# Minibinder substitutions against the ribonuclease 3 DRBM domain

Target, the DRBM domain of ribonuclease 3 from Mycoplasmoides gallisepticum: DYKSIFQEIIHSTGLNMKIHYERTYDRQKNLHTVSLYAGGIMYGEGKDSSTHKAEIKAAKEAISKFRG

Starting design, a minibinder of 84 residues: HHRMRRIAQRLQRKLDKVSRETAAAIRRGPKAELRRVIRKTKAIAAQVQQAIAEVRSKQIGQRLPRILIRLMKNLIALNKKNAQ

Co-folded model of the target and the binder:
């Protein structure tokens, strides 16, 4: 749901930016990092032992820049 | 960041002017005027996109300056008006 909200925000700007998620994993810390980009610029980043939760955290940060 | 701030401020002033023109066009028409303000909005959006690309190319931490985020929020508001 948060991913859909961010997609709508970017679409509403009219800027023709592609959304891209980058995912990395630190095996020693069991820590996923998800970074959310639009047009090559990072809008949010999340870290969690779950990739899904890290994605949600990244999307929440990105959305807060526009709804806060 | 001095150059970027000046560019963003100029773009914000352009957006404010087009927003006023859009409100007037919605109230009175004609359709040609609404089409004109939509074209102006798209031109400003292209300049905002150029500013964002400049931030990326200079590798300024890959975080967007707050003033550019404000411009994006204002574009969202204007695009919603244009879609009415």
């Amino acid at each position: 749901d948060y991913k859909s909200i961010f997609q709508e925000i970017i679409h509403s700007t009219g800027l023709n930016m592609k959304i891209h998620y980058e995912r990395t994993y630190d095996r020693q810390k069991n820590l996923h990092t998800v970074s959310l980009y639009a047009g090559g610029i990072m809008y949010g980043e999340g870290k969690d032992s779950s990739t899904h939760k890290a994605e949600i955290k990244a999307a929440k940060e990105a959305i807060s820049k526009f709804r806060g | 960041h001095h150059r970027m701030r000046r560019i963003a401020q100029r773009l914000q002033r352009k957006l404010d002017k087009v927003s006023r023109e859009t409100a007037a066009a919605i109230r009175r028409g004609p359709k040609a005027e609404l089409r004109r303000v939509i074209r102006k909005t798209k031109a400003i959006a292209a300049q905002v996109q150029q500013a964002i690309a400049e931030v990326r190319s200079k590798q300024i931490g890959q975080r967007l300056p707050r003033i550019l985020i404000r411009l994006m929020k204002n574009l969202i508001a204007l695009n919603k008006k244009n879609a009415q």

The site on the target combines helical residues (S12, T13, K65, F66), strand residues (I41, Y43) and a loop carrying G14, L15 and M17. The starting binder covers it mainly with helix 3: L64, I69, M72, K73, L75 and I76 provide packing, while Q62 and N79 hydrogen-bond to the target backbone. V48 in helix 2 and R56 in a loop add further contacts.

All structures and binding effects here are computed, and none of these binders has been made or measured. Each variant is built from and compared with the parent, meaning the best design up to that point.

1. I69D/M72I gives a large predicted loss. Both positions are in helix 3, where I69 lies against target K65 and F66, and M72 spans target T13, L15, Y43 and F66. In the variant the binder shifts, leaving D69 on Y43 and I72 on M17 and F66. A charge beside aromatic rings and a shorter, branched side chain could each be costly, and the pair does not separate them.

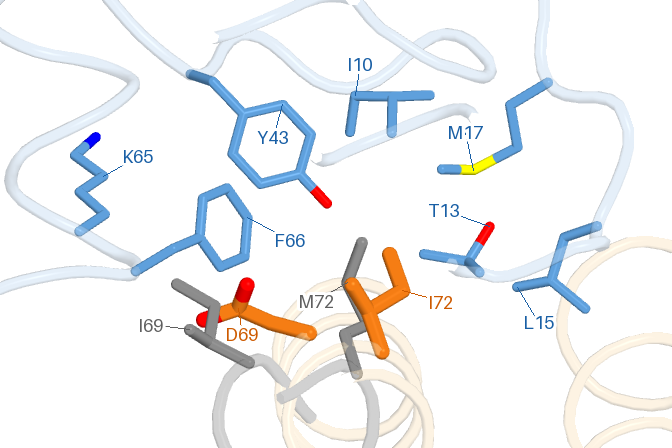
I69D/M72I with target I10, T13, L15, M17, Y43, K65 and F66, showing old side chains in gray, new ones in orange and target residues in blue. In every panel, a dashed line is a polar contact in that particular model; only those that persist from model to model count as bonds in the text.

2. A45W is predicted to weaken binding severely. The alanine, in helix 2, only grazes G14 and L15 of the target loop, and with tryptophan the binder has no reliably modelled position. The gap beside the loop is probably too small for an indole ring.

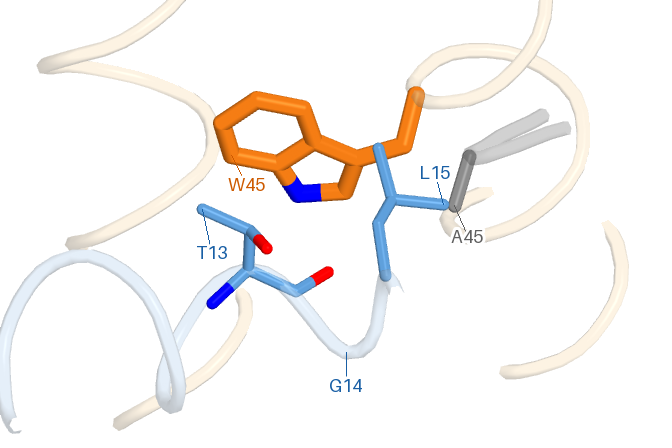
A45W beside target T13, G14 and L15.

3. Q62I/N79Y underperforms in silico by a wide margin. In the parent's helix 3, Q62 makes a backbone-to-backbone hydrogen bond with target M42, and N79 bonds to the backbone of target S12 and T13. The variant cannot be placed with confidence. Tyrosine is unlikely to reproduce the geometry of asparagine's short amide, although either substitution could be responsible.

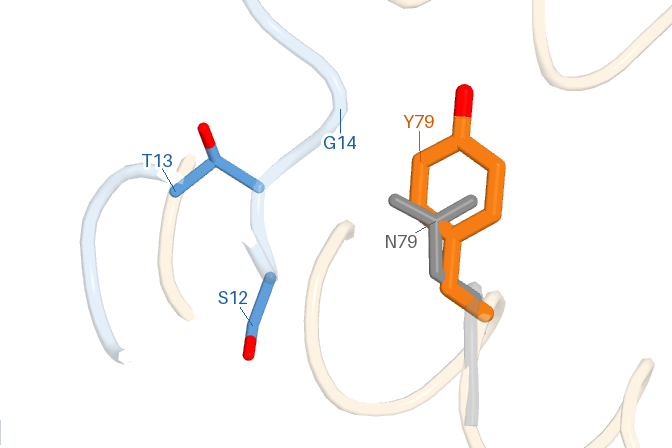
N79Y with target S12, T13 and G14.

4. A45V brings a predicted gain and becomes the parent. Valine rests against target L15, which alanine hardly reaches, suggesting that a little more hydrophobic bulk fills the gap. Elsewhere, binder K42 gains a hydrogen bond to the backbone of target G14, I52 meets target I41, and I69 adds target Y43. Binder R56 and L64 both leave I41, and L64 also leaves Y43.

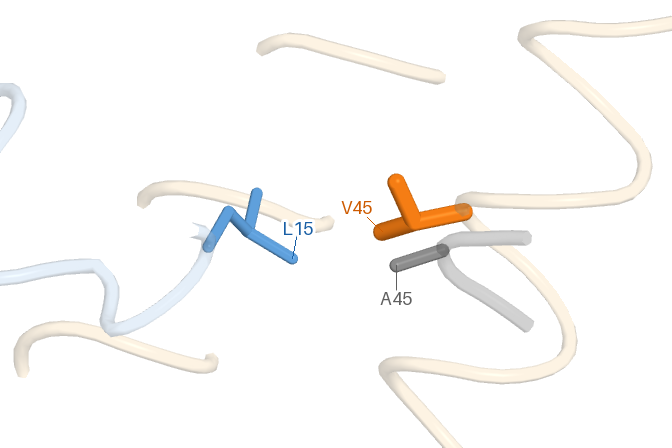
A45V next to target L15, with the old binder superimposed on the new pose.

5. With I69D alone, the modelled interface deteriorates sharply. Isoleucine sits against target Y43, K65 and F66, whereas aspartate only skims all three. Despite the nearby lysine, this patch appears to need a nonpolar partner for its two rings. The substitution could by itself account for much of the loss in variant 1.

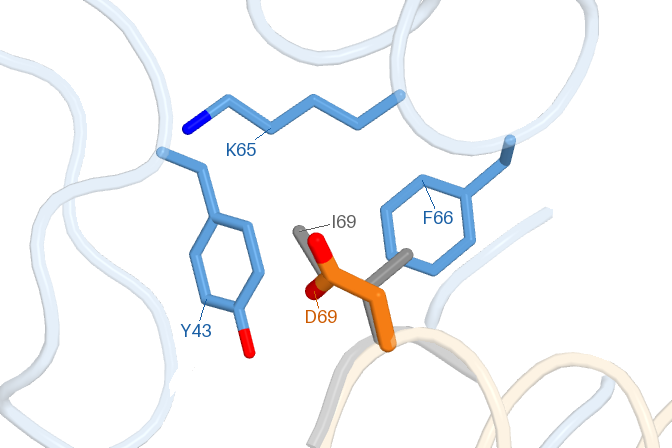
I69D facing target Y43, K65 and F66.

6. I7V/D16E outperforms the parent in silico, and both substitutions are carried forward alongside A45V. These helix 1 positions have no persistent contact with the target before or after, so contacts do not explain the gain. Glutamate generally suits a helix better than aspartate does, but neither substitution is tested alone.

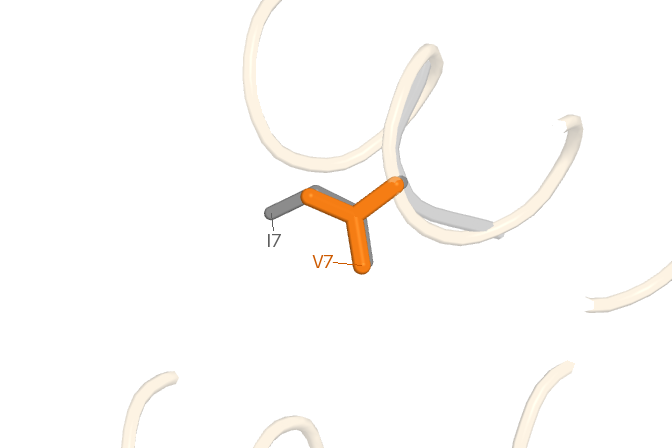
I7V, with no target residue near enough to be drawn.

7. V45L/I76R is predicted to be very harmful. Leucine keeps the contact with target L15. In helix 3, arginine retains isoleucine's contacts with target S12 and T13, reaches I9 and hydrogen-bonds to S12. The added contacts evidently do not compensate for some other cost, perhaps partial burial of the charge or crowding at position 45.

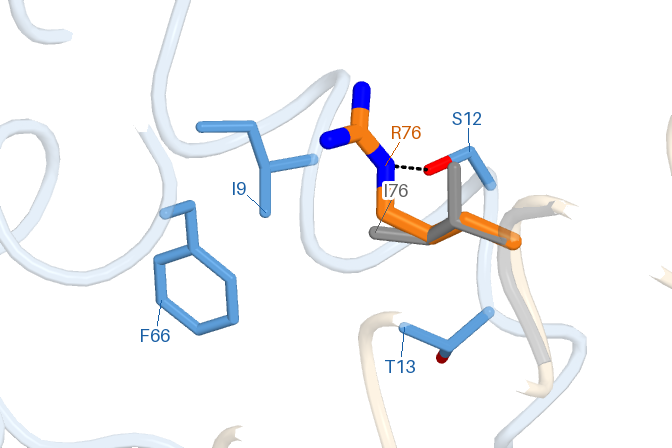
I76R among target I9, S12, T13 and F66.

8. L68V produces a large predicted loss. The parent's leucine, in helix 3, only brushes target I41 and Y43, yet the valine variant yields no dependable model of the complex. Such light contacts explain little. Leucine may support the binder's own packing, and β-branched valine is also less favorable in a helix.

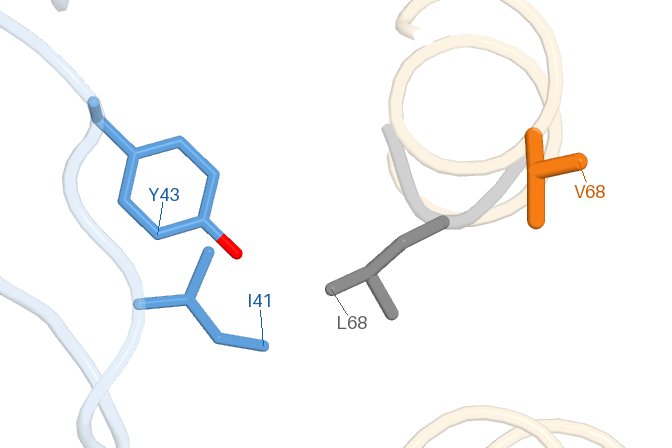
L68V near target I41 and Y43, with the variant superimposed on the parent's pose.

9. K73E/L75H is predicted to weaken binding greatly. In the parent's helix 3, K73 lies along target F66 and hydrogen-bonds to the K65 backbone, while L75 covers target T13 and L15. The variant has no trustworthy placement. Glutamate cannot donate a hydrogen bond as lysine does, and histidine is more polar than leucine, so both are plausible causes.

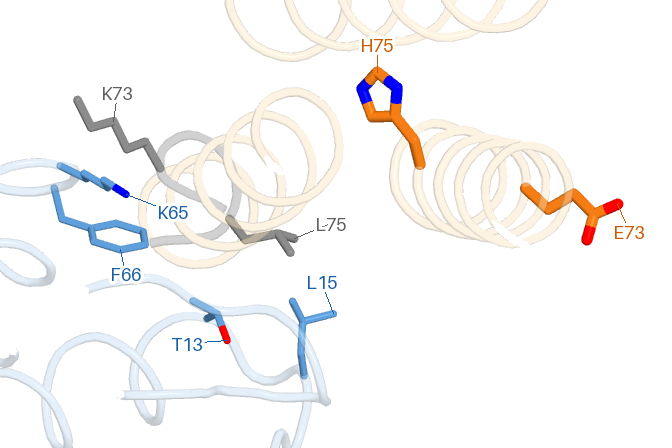
K73E/L75H overlaid on the parent's pose, with target T13, L15, K65 and F66.

10. M72Q is predicted to be harmless, but it offers no clear gain and the parent keeps methionine. Glutamine preserves the contacts with target T13, Y43 and F66, gives up M17 and adds a hydrogen bond to Y43. Its similar length and flexibility probably let it occupy the same space, with the new bond offsetting the lost packing.

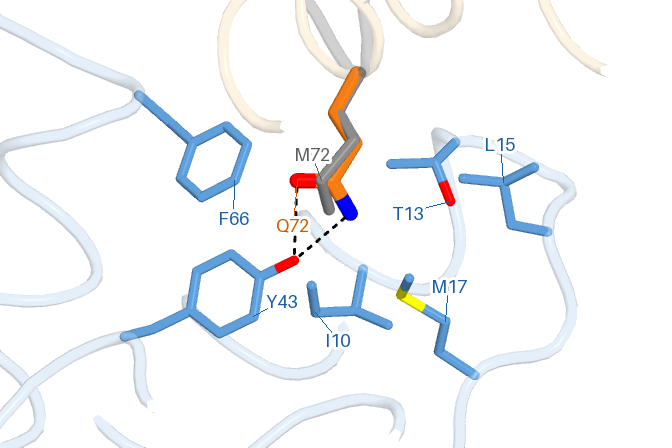
M72Q surrounded by target I10, T13, L15, M17, Y43 and F66.

11. M72V underperforms badly in silico. Of methionine's four target partners, T13, M17, Y43 and F66, valine reaches only F66. Binder K42 and K73 also lose their hydrogen bonds to the target backbone, and I76 comes off target S12. Together with the glutamine result, this suggests that reach matters more than hydrophobicity alone at position 72.

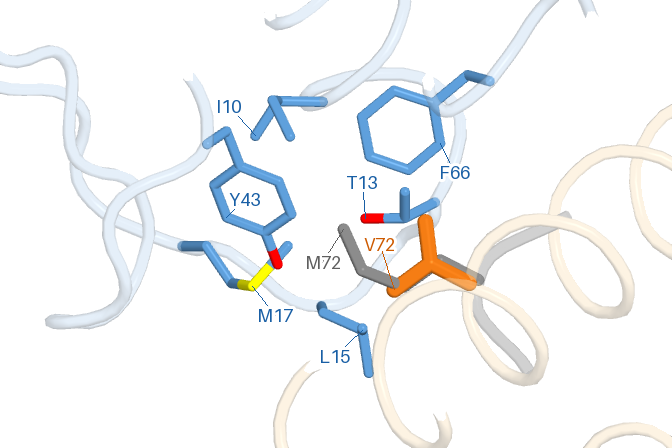
M72V with target I10, T13, L15, M17, Y43 and F66.

12. Q49L leaves predicted binding about the same and is not retained. Glutamine in helix 2 makes only glancing contact with target M17 and I41. Leucine settles against both, and binder L68 also closes on I41. The hydrophobic side chain seems to suit these neighbors, but the extra packing brings no evident advantage.

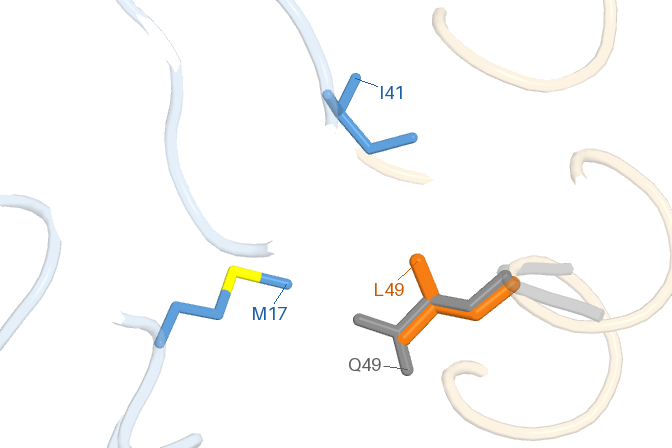
Q49L beside target M17 and I41.

13. With P30D/Q59R, the modelled interface deteriorates greatly. Both positions are in binder loops, and neither holds a steady target contact in either design. The binder nevertheless moves: V48 and Q49 engage target L15, while K42, I52 and M72 lose target G14, I41 and M17, respectively. An indirect effect of loop shape on the helices is possible, but cannot be assigned to either substitution.

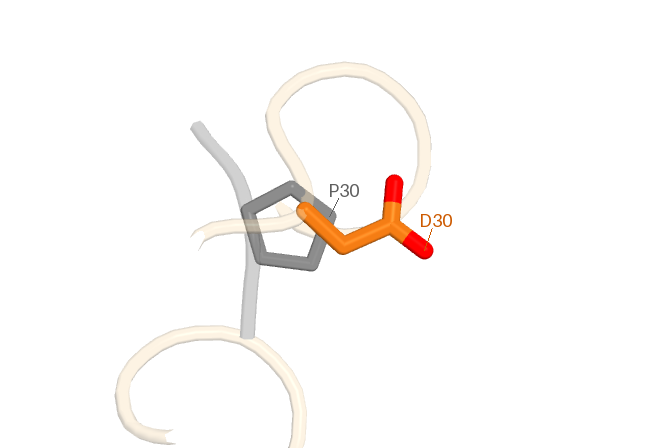
P30D, with the old binder superimposed on the new pose and no target residue close enough to be drawn.

14. L68M is predicted to be highly harmful. Leucine's marginal contact with target I41 and Y43 disappears, the binder shifts, and its L75 separates from target T13. Since both a shorter side chain and a longer, helix-friendly one fare poorly, leucine's particular shape may be what helps hold helix 3 in position.

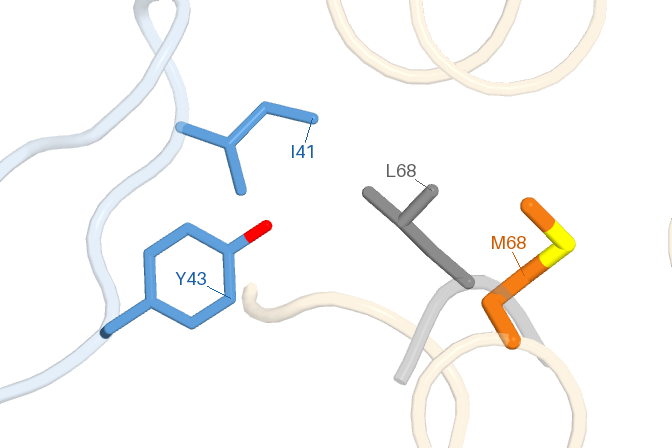
L68M near target I41 and Y43.

15. K73Y/I76Y leads to a large predicted loss. Y73 stays against target F66 but lacks lysine's hydrogen bond to the K65 backbone. Y76 keeps target S12 and trades T13 for I9. The missing bond and the fit of two bulky rings on one face of helix 3 may both contribute.

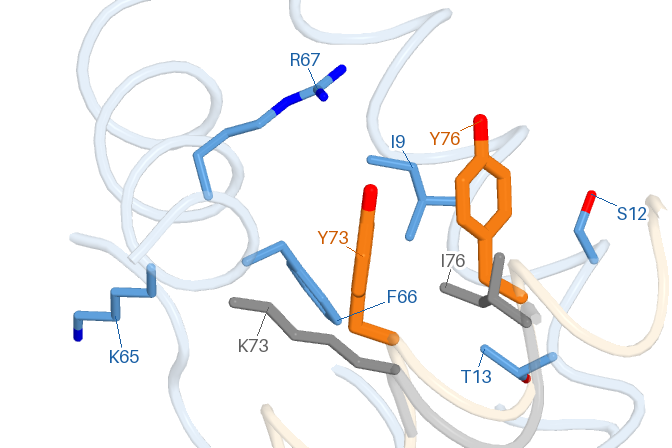
K73Y/I76Y with target I9, S12, T13, K65, F66 and R67.

16. K42Y/V45W strongly underperforms the parent in silico. Tyrosine in helix 2 lies against target G14 and L15 without lysine's hydrogen bond to G14. Tryptophan touches target M17 as well as L15, while binder K73 loses its bond to target K65. The result fits the size limit suggested by A45W, although K42Y may share the blame.

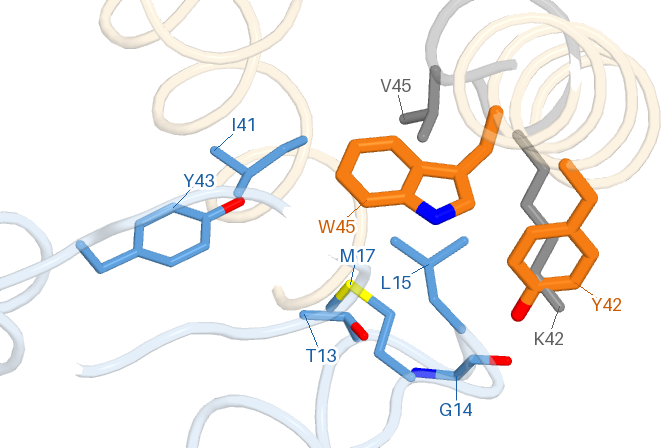
K42Y/V45W alongside target T13, G14, L15, M17, I41 and Y43.

17. N79G is predicted to weaken binding drastically. Glycine removes the amide that bonds to the backbone of target S12 and T13, and no convincing bound arrangement emerges. This single substitution points to N79 as an anchor, consistent with variant 3, although glycine may also loosen the helix.

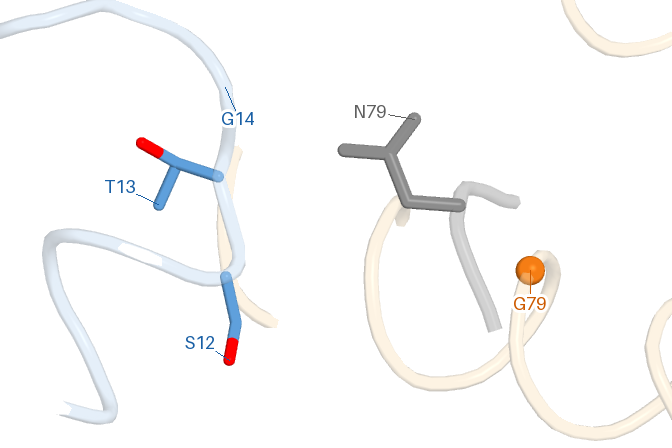
N79G overlaid on the parent's pose, with target S12, T13 and G14.

18. I76Y alone gives a predicted loss. Tyrosine keeps target S12 but loses T13, while binder L68 picks up target M17. Compact isoleucine probably fits this part of the target helix better than a broad ring does. The loss is smaller than in variant 15, which suggests that K73Y adds damage there.

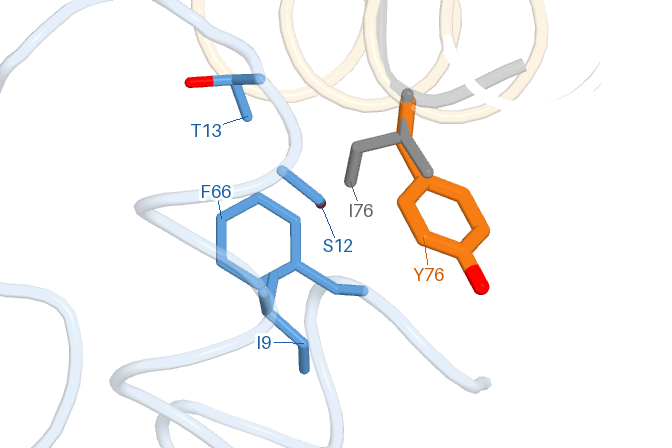
I76Y next to target I9, S12, T13 and F66.

19. With K42D/I76H, the modelled interface deteriorates severely. In the parent, K42 bonds to the backbone of target G14 and leans on L15, while I76 covers target S12 and T13. The variant's position on the target is uncertain. Aspartate lacks lysine's reach and donor group, and histidine puts a polar ring where tyrosine is already unfavorable, so either could contribute.

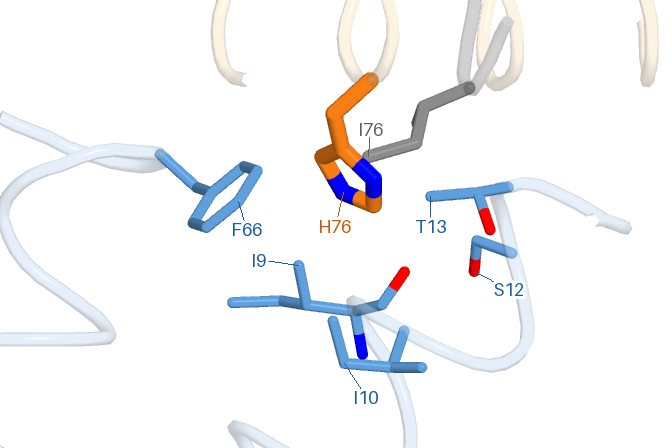
I76H superimposed on the parent's pose, with target I9, I10, S12, T13 and F66.

The best design overall is variant 6, which carries I7V/D16E/A45V. It far outperforms the starting design in silico, and its interface is modelled with confidence.

Final sequence: HHRMRRVAQRLQRKLEKVSRETAAAIRRGPKAELRRVIRKTKAIVAQVQQAIAEVRSKQIGQRLPRILIRLMKNLIALNKKNAQ

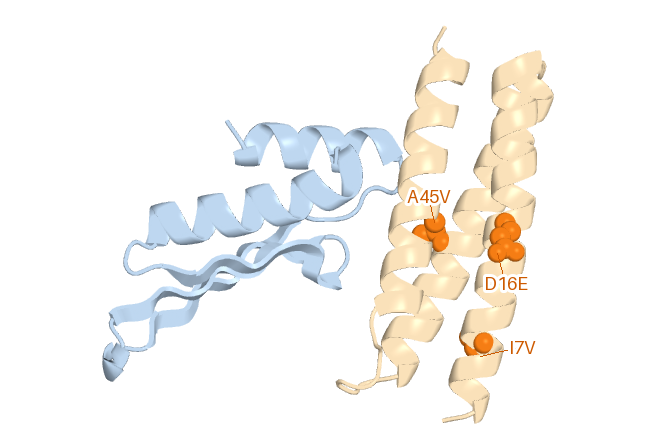
The whole final complex, with the target in pale blue, the binder in pale orange and the side chains that differ from the start as orange spheres.

Against this target, the predictions favor a largely nonpolar face on helix 3, supported by hydrogen bonds to the target backbone. Binder position 69 does best with a hydrophobic side chain against target Y43, K65 and F66. Position 72 appears to need a long, flexible one, methionine or glutamine, that spans target T13, Y43 and F66. Aliphatic L75 and I76 together cover target S12, T13 and L15. The hydrogen bonds come from binder N79 (to S12 and T13), K73 (to K65) and, in helix 2, K42 (to G14). The evidence is most direct for N79, because the lysines change only in pairs of substitutions.

In helix 2, the predictions also favor a small hydrophobic residue, valine, at position 45 against target L15, with I52 resting on target I41 and either glutamine or leucine at position 49. Leucine is preferred at 68 despite its slight contact. They disfavor aspartate at 69, valine at 72, glycine at 79 and large aromatic rings at 45 or 76. Extra contacts alone do not ensure a predicted gain, and substitutions away from the interface can move the outcome in either direction.